Substitutions in a minibinder against a Nostoc HEAT repeat protein

The target is the PBS lyase HEAT domain protein repeat-containing protein from Nostoc.

Target sequence: MHDWQYFFNHDRSDLNQGIYRIFEPEWKAEIVHWFSQKDVAKEQKEDFIQALIDCDDGCGDFYRYRAYFLAAEALSQFPECSLGDAIVEQLLKWSYAYFRQDKRDWQILPKPLVKTARKTLELTDRKRVIAAFVHLVHTTESRSILRVAAEKLGTLDPGNKSAIKVLFFGL

Starting binder: MSREERIERIEREVDEIMEEARREPMTRDQVKDLVWELADKHGSDGEGEPPYRLVRRLWEFMKELPDDDDDDDRRRR

Folding the sequences together gives this model.
Amino acid sequence: MHDWQYFFNHDRSDLNQGIYRIFEPEWKAEIVHWFSQKDVAKEQKEDFIQALIDCDDGCGDFYRYRAYFLAAEALSQFPECSLGDAIVEQLLKWSYAYFRQDKRDWQILPKPLVKTARKTLELTDRKRVIAAFVHLVHTTESRSILRVAAEKLGTLDPGNKSAIKVLFFGL
Amino acid sequence: MSREERIERIEREVDEIMEEARREPMTRDQVKDLVWELADKHGSDGEGEPPYRLVRRLWEFMKELPDDDDDDDRRRR
């Protein structure tokens, strides 16, 4: 059993540093499994999640998004995470509803980032994702976001009344 | 193709991005878009992510490029 720093031994000052396990796809399953282990303290799991979402990768956030997606995948094995709602909400924003308050417009995000955020919503805590889509359907002022969110909600939670109202009754 | 061969190909693609940016000046955002496209291409081909050291090398190179203030300027135009 490892402390979380075994996986996240990142040093931006050394380009020749060894393996950064959180950035290598072959390590993902072992890292996600680590979050499921009962003998790992909750505080270790929380600290790792915080480090992932706050990652300063030295690469213009290219890998920060990847660390964030890894944190989201870990929620499937660690649903009691105190940051769980915030993480899923951020995934939703990257997937469907990113609005820049300081510029009063919608940020156009790179297509690969959006694609991966949408895939990650299928891999994270399903219960939280459903709740987040229900909230989005009830709060969004955008008809295009409303329709897309309702379609996804209906797929994730067949028979969901909020989705049915939008999709079949135009509400 | 072996993992080593894929990494060598990605390294050549990184070198090509840097060489292109030197020949025809690019903003940081333009280079970022190429890096995201590189990652999507290799992920779609089942080749995994580009190695951290190669992306980090591109980022250090990008610091030599003009700061991309055009987004703010375009909104004022």

Nothing here was measured: every structure and every effect on binding is a computed prediction.

Mutant 1. Y52N + R75Y. Binder Tyr52, in helix 3, lies among target His10, Tyr20, Phe23, Cys59 and Tyr63, hydrogen bonding to His10 and the Asp57 backbone. Arg75, in helix 4, only grazes the target. With both substitutions in place, predicted binding falls. No reliable bound arrangement emerges, probably because asparagine is too small to replace the ring. The starting binder remains the working design.

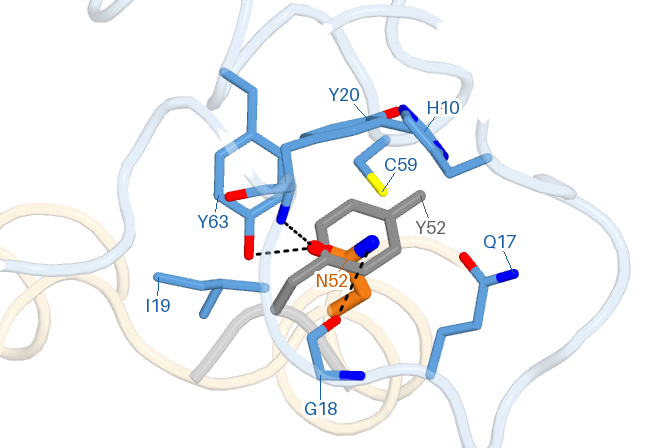
Y52N near target His10, Tyr20, Cys59 and Tyr63, with the old side chain gray, the new one orange and target residues blue. Here and below, any dashes link polar atoms that lie close in one sampled model; a bond that most other predictions lack is treated as absent in the text.

Mutant 2. R3K + R53W + V55F. Binder Arg3 forms a salt bridge with target Glu24. In helix 3, Arg53 brushes target Leu15, and Val55 rests on target Cys59, Phe62 and Tyr63. Judged against the working design, the set confers essentially no change in predicted binding and is dropped. Lys3 and Trp53 find no lasting partner, while Phe55 keeps the target's two rings but loses Cys59. Extra bulk seems to buy nothing here.

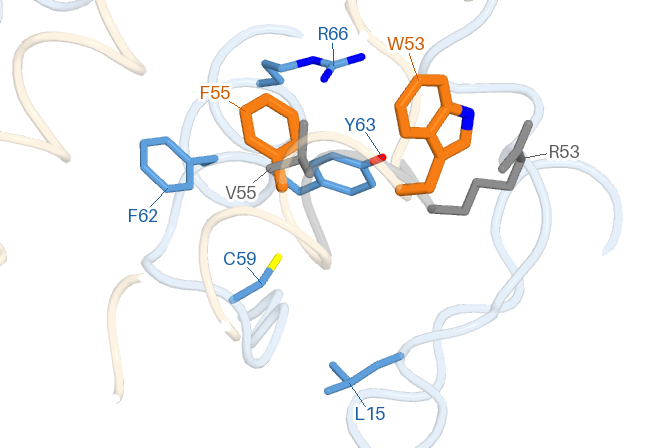
V55F and R53W beside target Leu15, Cys59, Phe62 and Tyr63.

Mutant 3. E49Q + R56H + W59Y. Binder loop residue Glu49 pairs with target Arg66. In helix 3, Arg56 hydrogen bonds to the backbone of target Arg12 and Gly58, and Trp59 to that of Gly58 while covering Gly58 to Gly60. Adding these substitutions should make binding little different, and none is kept. Gln49 hydrogen bonds to target Arg66 and reaches Phe23. His56 and Tyr59 still pack against the target but lose the backbone bonds, which therefore look dispensable.

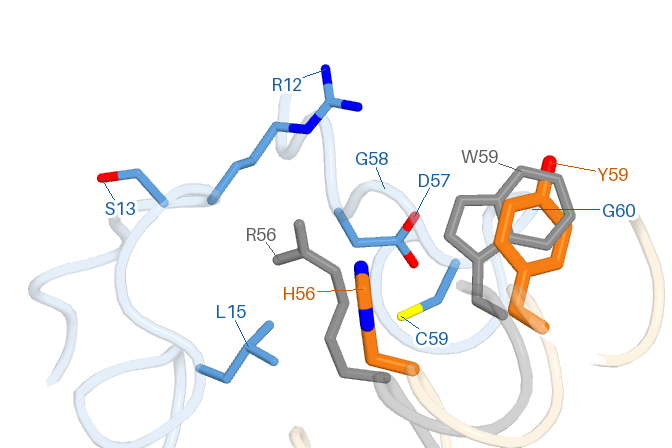
R56H and W59Y near target Arg12, Leu15, Gly58, Cys59 and Gly60.

Mutant 4. W59F + R75Q. Binder Trp59 covers the target's Gly58 to Gly60 loop, and Arg75 skims target Lys103 and Asp105. As a result of the pair, predicted affinity holds, and the working design is unchanged. Phe59 stays on target Cys59 and Gly60 without the hydrogen bond, and Gln75 has no regular contact. Glycines leave the backbone exposed, so a flat ring may be all this patch needs.

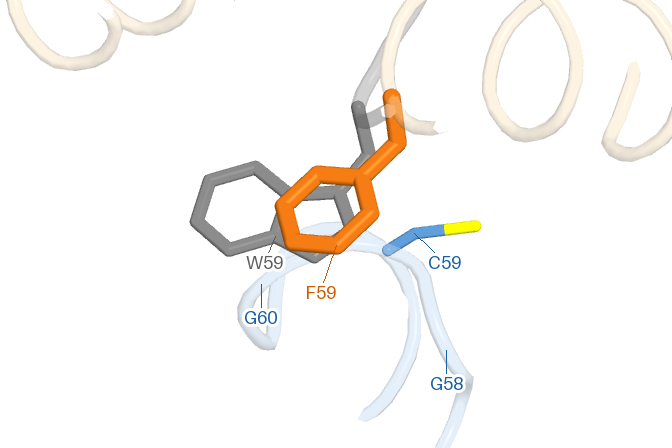
W59F against target Gly58, Cys59 and Gly60.

Mutant 5. V35L + W59Y. Binder Val35, in helix 2, touches target Phe62, and Trp59 lies over target Gly58 to Gly60. With these substitutions in place, predicted binding rises, and this becomes the working design. Leu35 stays on target Phe62, Tyr59 covers the same loop, and binder Glu49 gains target Phe23. Leucine may fit the phenyl ring more snugly. W59Y brought no gain in mutant 3, which hints at V35L, though neither is tested alone.

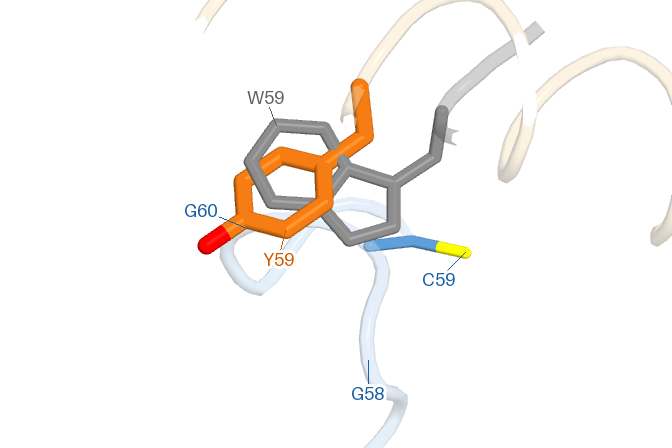
W59Y over target Gly58, Cys59 and Gly60.

Mutant 6. G48P + Y52W. Binder loop residue Gly48 has no lasting contact, while Tyr52 touches target His10, Leu15, Gln17, Cys59 and Tyr63 and bonds to the Asp57 backbone. Judged against the working design, the pair confers diminished predicted binding and is dropped. Pro48 meets target Pro25. Trp52 reaches target Arg12, Asp14 and Tyr20 but loses the Asp57 bond, and binder Pro50 leaves target Phe62. Either a stiffer loop or a differently seated ring could be responsible.

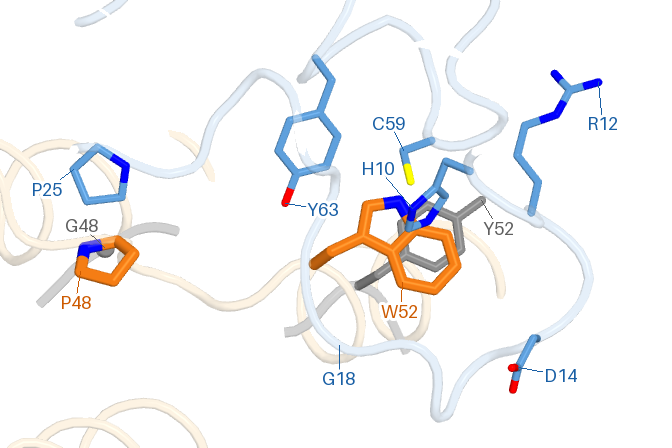
Y52W and G48P among target His10, Arg12, Asp14, Pro25 and Tyr63.

Mutant 7. S2T + W36H + D69E. Binder Trp36, in helix 2, spans target Phe62, Tyr65, Arg66, Pro110, Pro112 and Leu113. Ser2 has no regular partner, and Asp69 grazes target Lys103. Adding the set should leave binding about the same, so it is not kept. His36 retains only target Phe62, Pro110 and Leu113, while Thr2 and Glu69 make no stable contact. The contacts do not explain why the smaller ring costs so little.

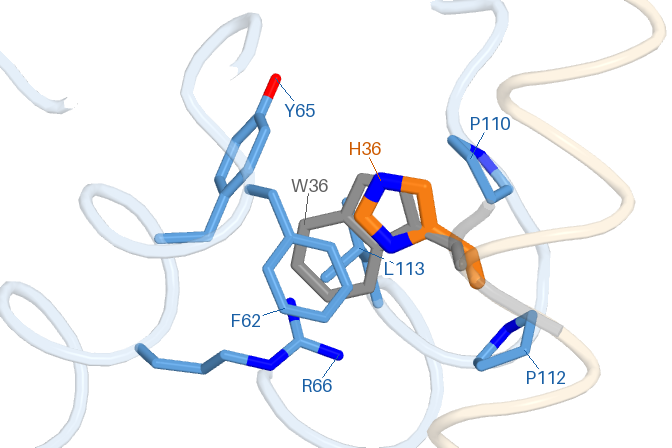
W36H among target Phe62, Tyr65, Pro110, Pro112 and Leu113.

Mutant 8. L35K + D40E + Y52R. In helix 2, binder Leu35 rests on target Phe62, and Asp40 touches target Pro112 and pairs with Lys115. Tyr52 occupies the pocket by target His10, Leu15 and Tyr63. As a result of these substitutions, predicted affinity decreases sharply, and all are discarded. Glu40 preserves the salt bridge, Lys35 still meets target Phe62, and Arg52 hydrogen bonds to target Tyr20. The likely cost is placing positive charges against largely nonpolar surfaces, where they must shed water.

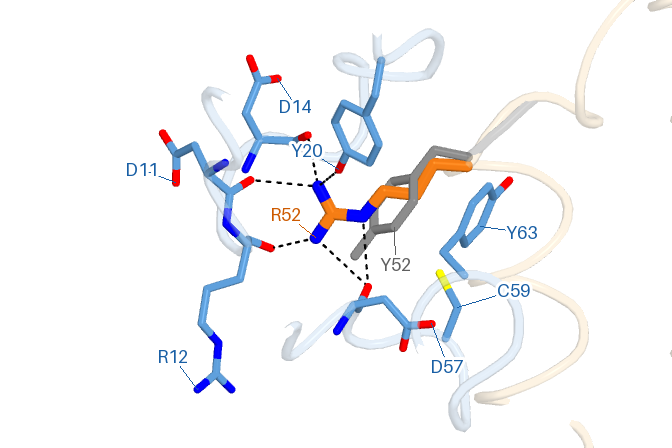
Y52R near target Tyr20, Asp57, Cys59 and Tyr63.

Mutant 9. K32R + P50D + D69E. Binder loop residue Pro50 lies on target Phe62, with its backbone bonded to Tyr63. Lys32, in helix 2, has no steady partner, and Asp69 skims target Lys103. With the set in place, predicted binding falls, and the working design stands. Arg32 reaches target Pro110, and Glu69 has no lasting contact. Asp50 forms a salt bridge with target Arg66 but leaves Phe62, and binder Glu49 loses packing on target Phe23 and Arg66. The new charge pair may not repay the lost packing.

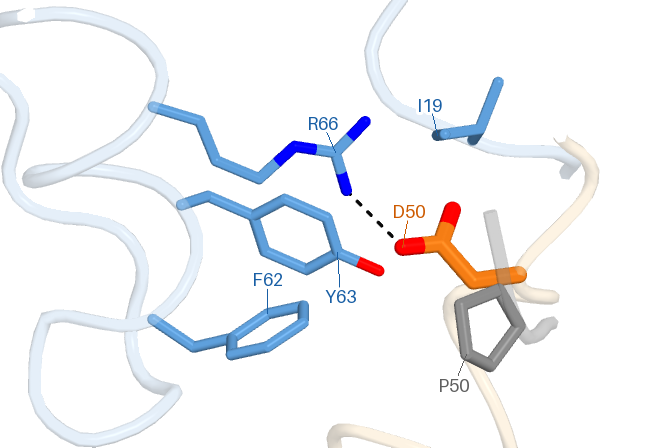
P50D beside target Phe62, Tyr63 and Arg66.

Mutant 10. K32P + P50K + V55I. Binder Lys32 has no regular contact, while Pro50 and Val55 both meet target Phe62 and Tyr63. Judged against the working design, the set confers greatly diminished predicted binding and is dropped. The model cannot place the binder with confidence. Proline could disrupt helix 2, and Lys50 could be repelled by target Arg66, but the effects cannot be separated.

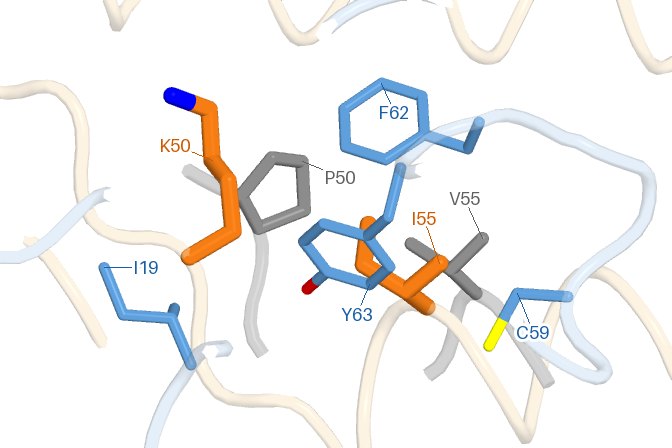
V55I and P50K near target Cys59, Phe62 and Tyr63.

Mutant 11. E8A + D33Q + D40E. Binder Glu8, in helix 1, has no lasting target contact. In helix 2, Asp33 grazes target Pro110, and Asp40 pairs with target Lys115. Adding these substitutions should make binding tighter, and they enter the working design. Gln33 settles on target Pro110 and hydrogen bonds to the Lys111 backbone, Glu40 keeps the salt bridge, and Ala8 stays out of the interface. Glutamine's longer reach is a plausible cause, though all three new residues also favor helix formation.

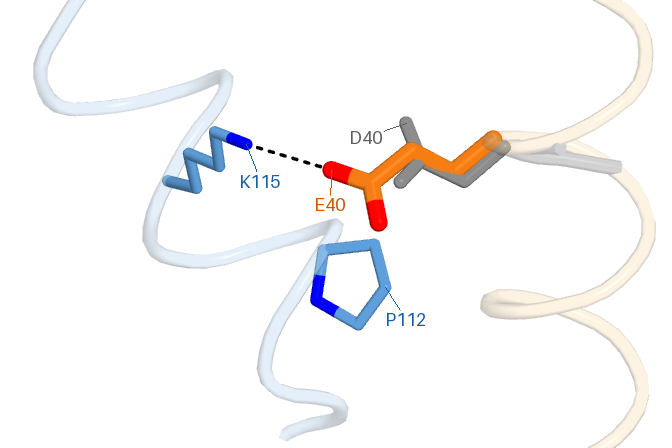
D40E beside target Pro112 and Lys115.

Mutant 12. L35F + E37Y. In helix 2, binder Leu35 contacts target Phe62, and Glu37 contacts target Pro112. As a result of the pair, predicted affinity decreases steeply, and neither is kept. Phe35 still meets target Phe62, but Tyr37 hardly reaches Pro112, and binder Pro50 loses both target Phe62 and Tyr63. A ring at position 35 may crowd the binder loop off their shared patch.

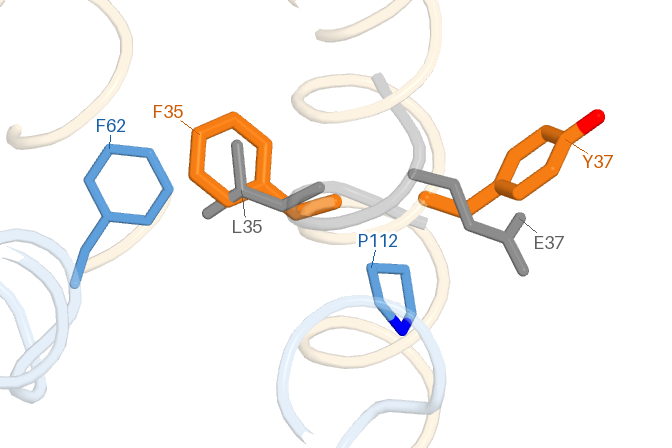
L35F and E37Y near target Phe62 and Pro112.

Mutant 13. W36H + E49I + L54Y. Binder Trp36 bridges target Phe62 and the Pro110 to Leu113 stretch, Glu49 touches target Phe23 and pairs with Arg66, and Leu54, in helix 3, has no regular contact. With the set in place, predicted binding falls, so it is dropped. His36 hydrogen bonds to target Arg66 but loses Tyr65, Ile49 adds target Tyr63 without a salt bridge, and Tyr54 finds no partner. Since W36H was tolerated in mutant 7, the missing charge pair is a reasonable suspect.

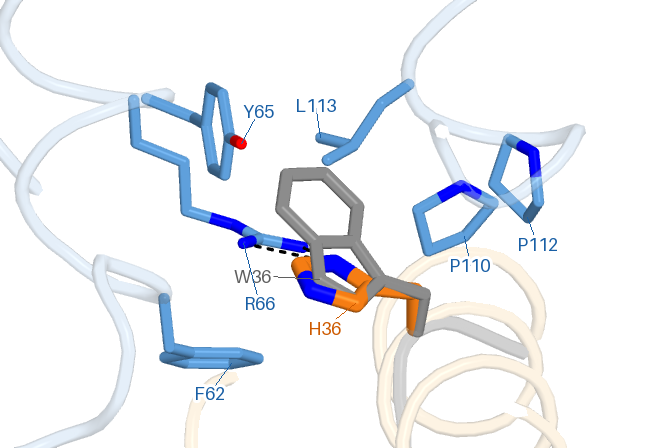
W36H among target Phe62, Tyr65, Arg66 and Pro112.

Mutant 14. A39T + P51L + Y59W. Binder Ala39, in helix 2, sits on target Phe62, the backbone of loop residue Pro51 bonds to target Tyr63, and Tyr59 covers target Gly58 to Gly60. Judged against the working design, the set confers much diminished predicted binding and is discarded. The binder shifts: Thr39 leaves target Phe62, Leu51 only brushes Tyr63, and Trp59 regains the Gly58 bond. Tryptophan was accommodated in the starting binder, so crowding at 39 or an altered loop at 51 seems likelier to blame.

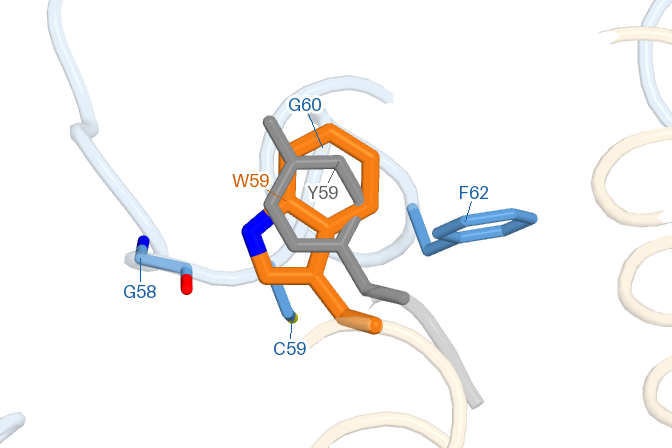
Y59W near target Gly58, Cys59, Gly60 and Phe62.

Mutant 15. W36F + E49F. Binder Trp36 and Glu49 both touch target Arg66, the latter through a salt bridge. Adding the pair should make binding weaker, and the working design stands. Phe36 keeps all the tryptophan's target partners except Arg66, and Phe49 lies against target Phe23, Phe62, Tyr63 and Arg66. As in mutant 13, nonpolar contact appears a poor substitute for a polar partner to that arginine, although position 36 again changes too.

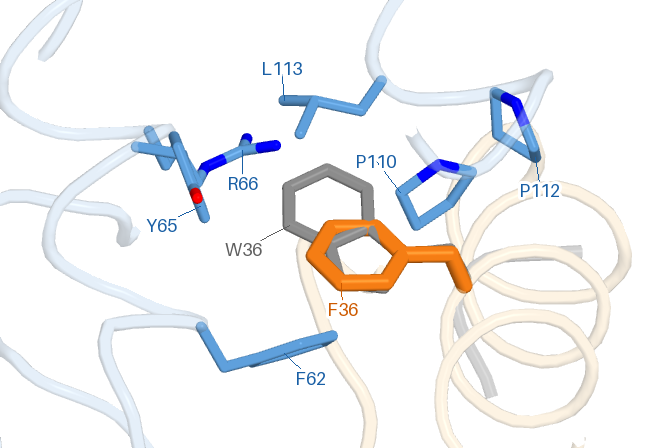
W36F among target Phe62, Tyr65, Arg66, Pro110 and Leu113.

Mutant 16. D29S + Y52W + D69E. Binder Asp29, in helix 2, has no steady contact. Tyr52 fills its pocket and bonds to the target Asp57 backbone, and loop residue Asp69 now pairs with target Arg100 and Lys103. As a result of these substitutions, predicted affinity increases, giving a new working design. Ser29 touches target Ile108, while Glu69 gives up the salt bridges. Trp52 contacts target Leu15, Tyr20, Phe23 and Tyr63 and, unlike in mutant 6, keeps the Asp57 bond. The larger ring may seat well when Gly48 is retained, though Ser29 could also account for the gain.

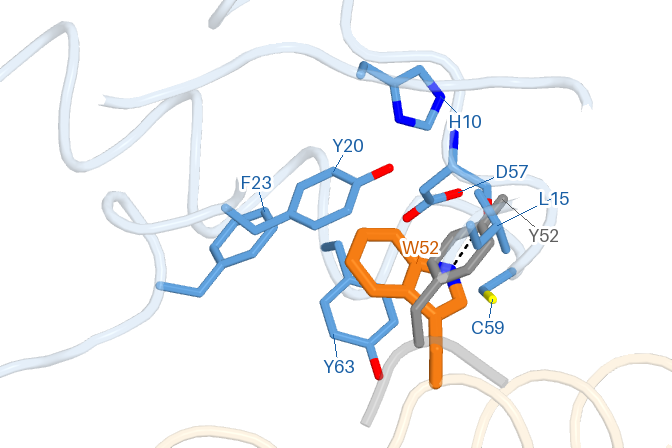
Y52W among target Leu15, Tyr20, Phe23, Asp57 and Tyr63.

Mutant 17. W36H + P50L + L54Y. Binder Trp36 and Pro50 both rest on target Phe62, and Leu54 has no lasting partner. With the set in place, predicted binding falls, and it is not kept. His36 loses target Tyr65 and Arg66, Leu50 keeps the backbone bond to target Tyr63 but leaves Phe62, and Tyr54 remains unengaged. Losing proline may loosen the loop, but W36H + L54Y also appears in mutant 13 and could contribute to both declines.

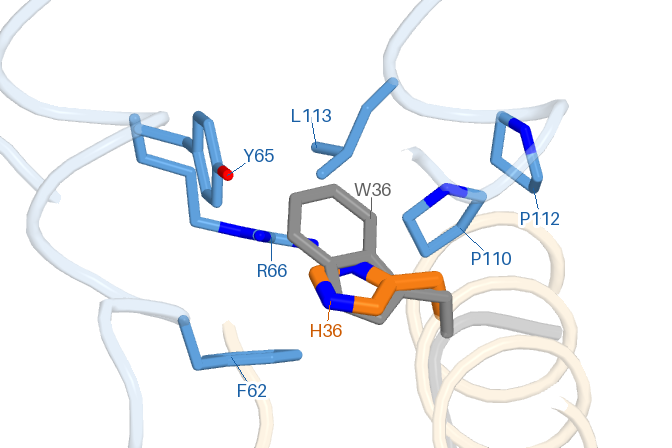
W36H near target Phe62, Tyr65, Arg66 and Pro112.

Mutant 18. G48P + E49I. Binder Gly48 skims target Phe23 and Pro25, and Glu49 touches target Tyr63 and pairs with Arg66. Judged against the working design, the pair confers diminished predicted binding and is dropped. The binder shifts, Pro48 only grazes the target, and Ile49 adds target Phe23 but cannot form the salt bridge. Both substitutions accompanied earlier declines, suggesting that this loop benefits from flexibility and a polar residue.

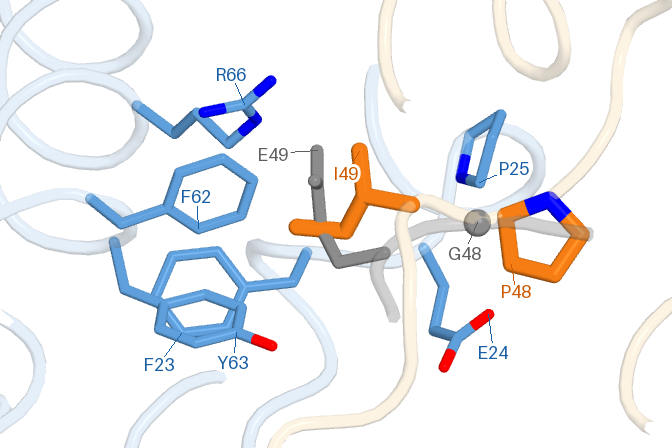
E49I and G48P near target Phe23, Pro25, Tyr63 and Arg66.

The best design overall is mutant 16, carrying E8A + D29S + D33Q + V35L + D40E + Y52W + W59Y + D69E. Its interface is modelled with confidence, and it is predicted to bind far better than the starting binder.

Final binder: MSREERIARIEREVDEIMEEARREPMTRSQVKQLLWELAEKHGSDGEGEPPWRLVRRLYEFMKELPDDEDDDDRRRR

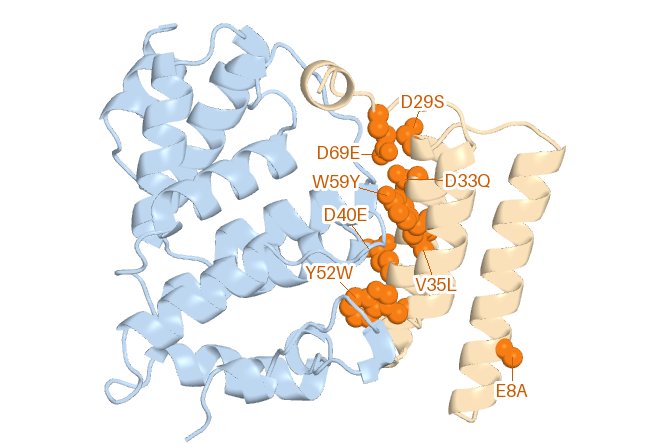
The whole final complex, with the target pale blue, the binder pale orange and side chains that differ from the start as orange spheres.

The predictions favor a binder that surrounds target Phe62 and Tyr63 with well-fitted nonpolar side chains: Leu35, a small Ala39, Pro50 and Val55, with Trp36 extending to target Pro110, Pro112 and Leu113. Binder position 52 suits a large aromatic that can also bond to the target Asp57 backbone. Position 59 takes a flat ring over the target's glycine loop, with tyrosine in the best design.

Around this core, the predictions favor binder Glu49 against target Arg66, though glutamine is tolerated, an acid at 40 against target Lys115, and Gln33 reaching the target Lys111 backbone. They weigh against positive charge at binder positions 35 and 52, a small residue at 52, added bulk at 35 or 39, nonpolar residues at 49, proline at 32 or 48, and replacing Pro50 or Pro51. Every mutant combines substitutions, so each preference is an inference.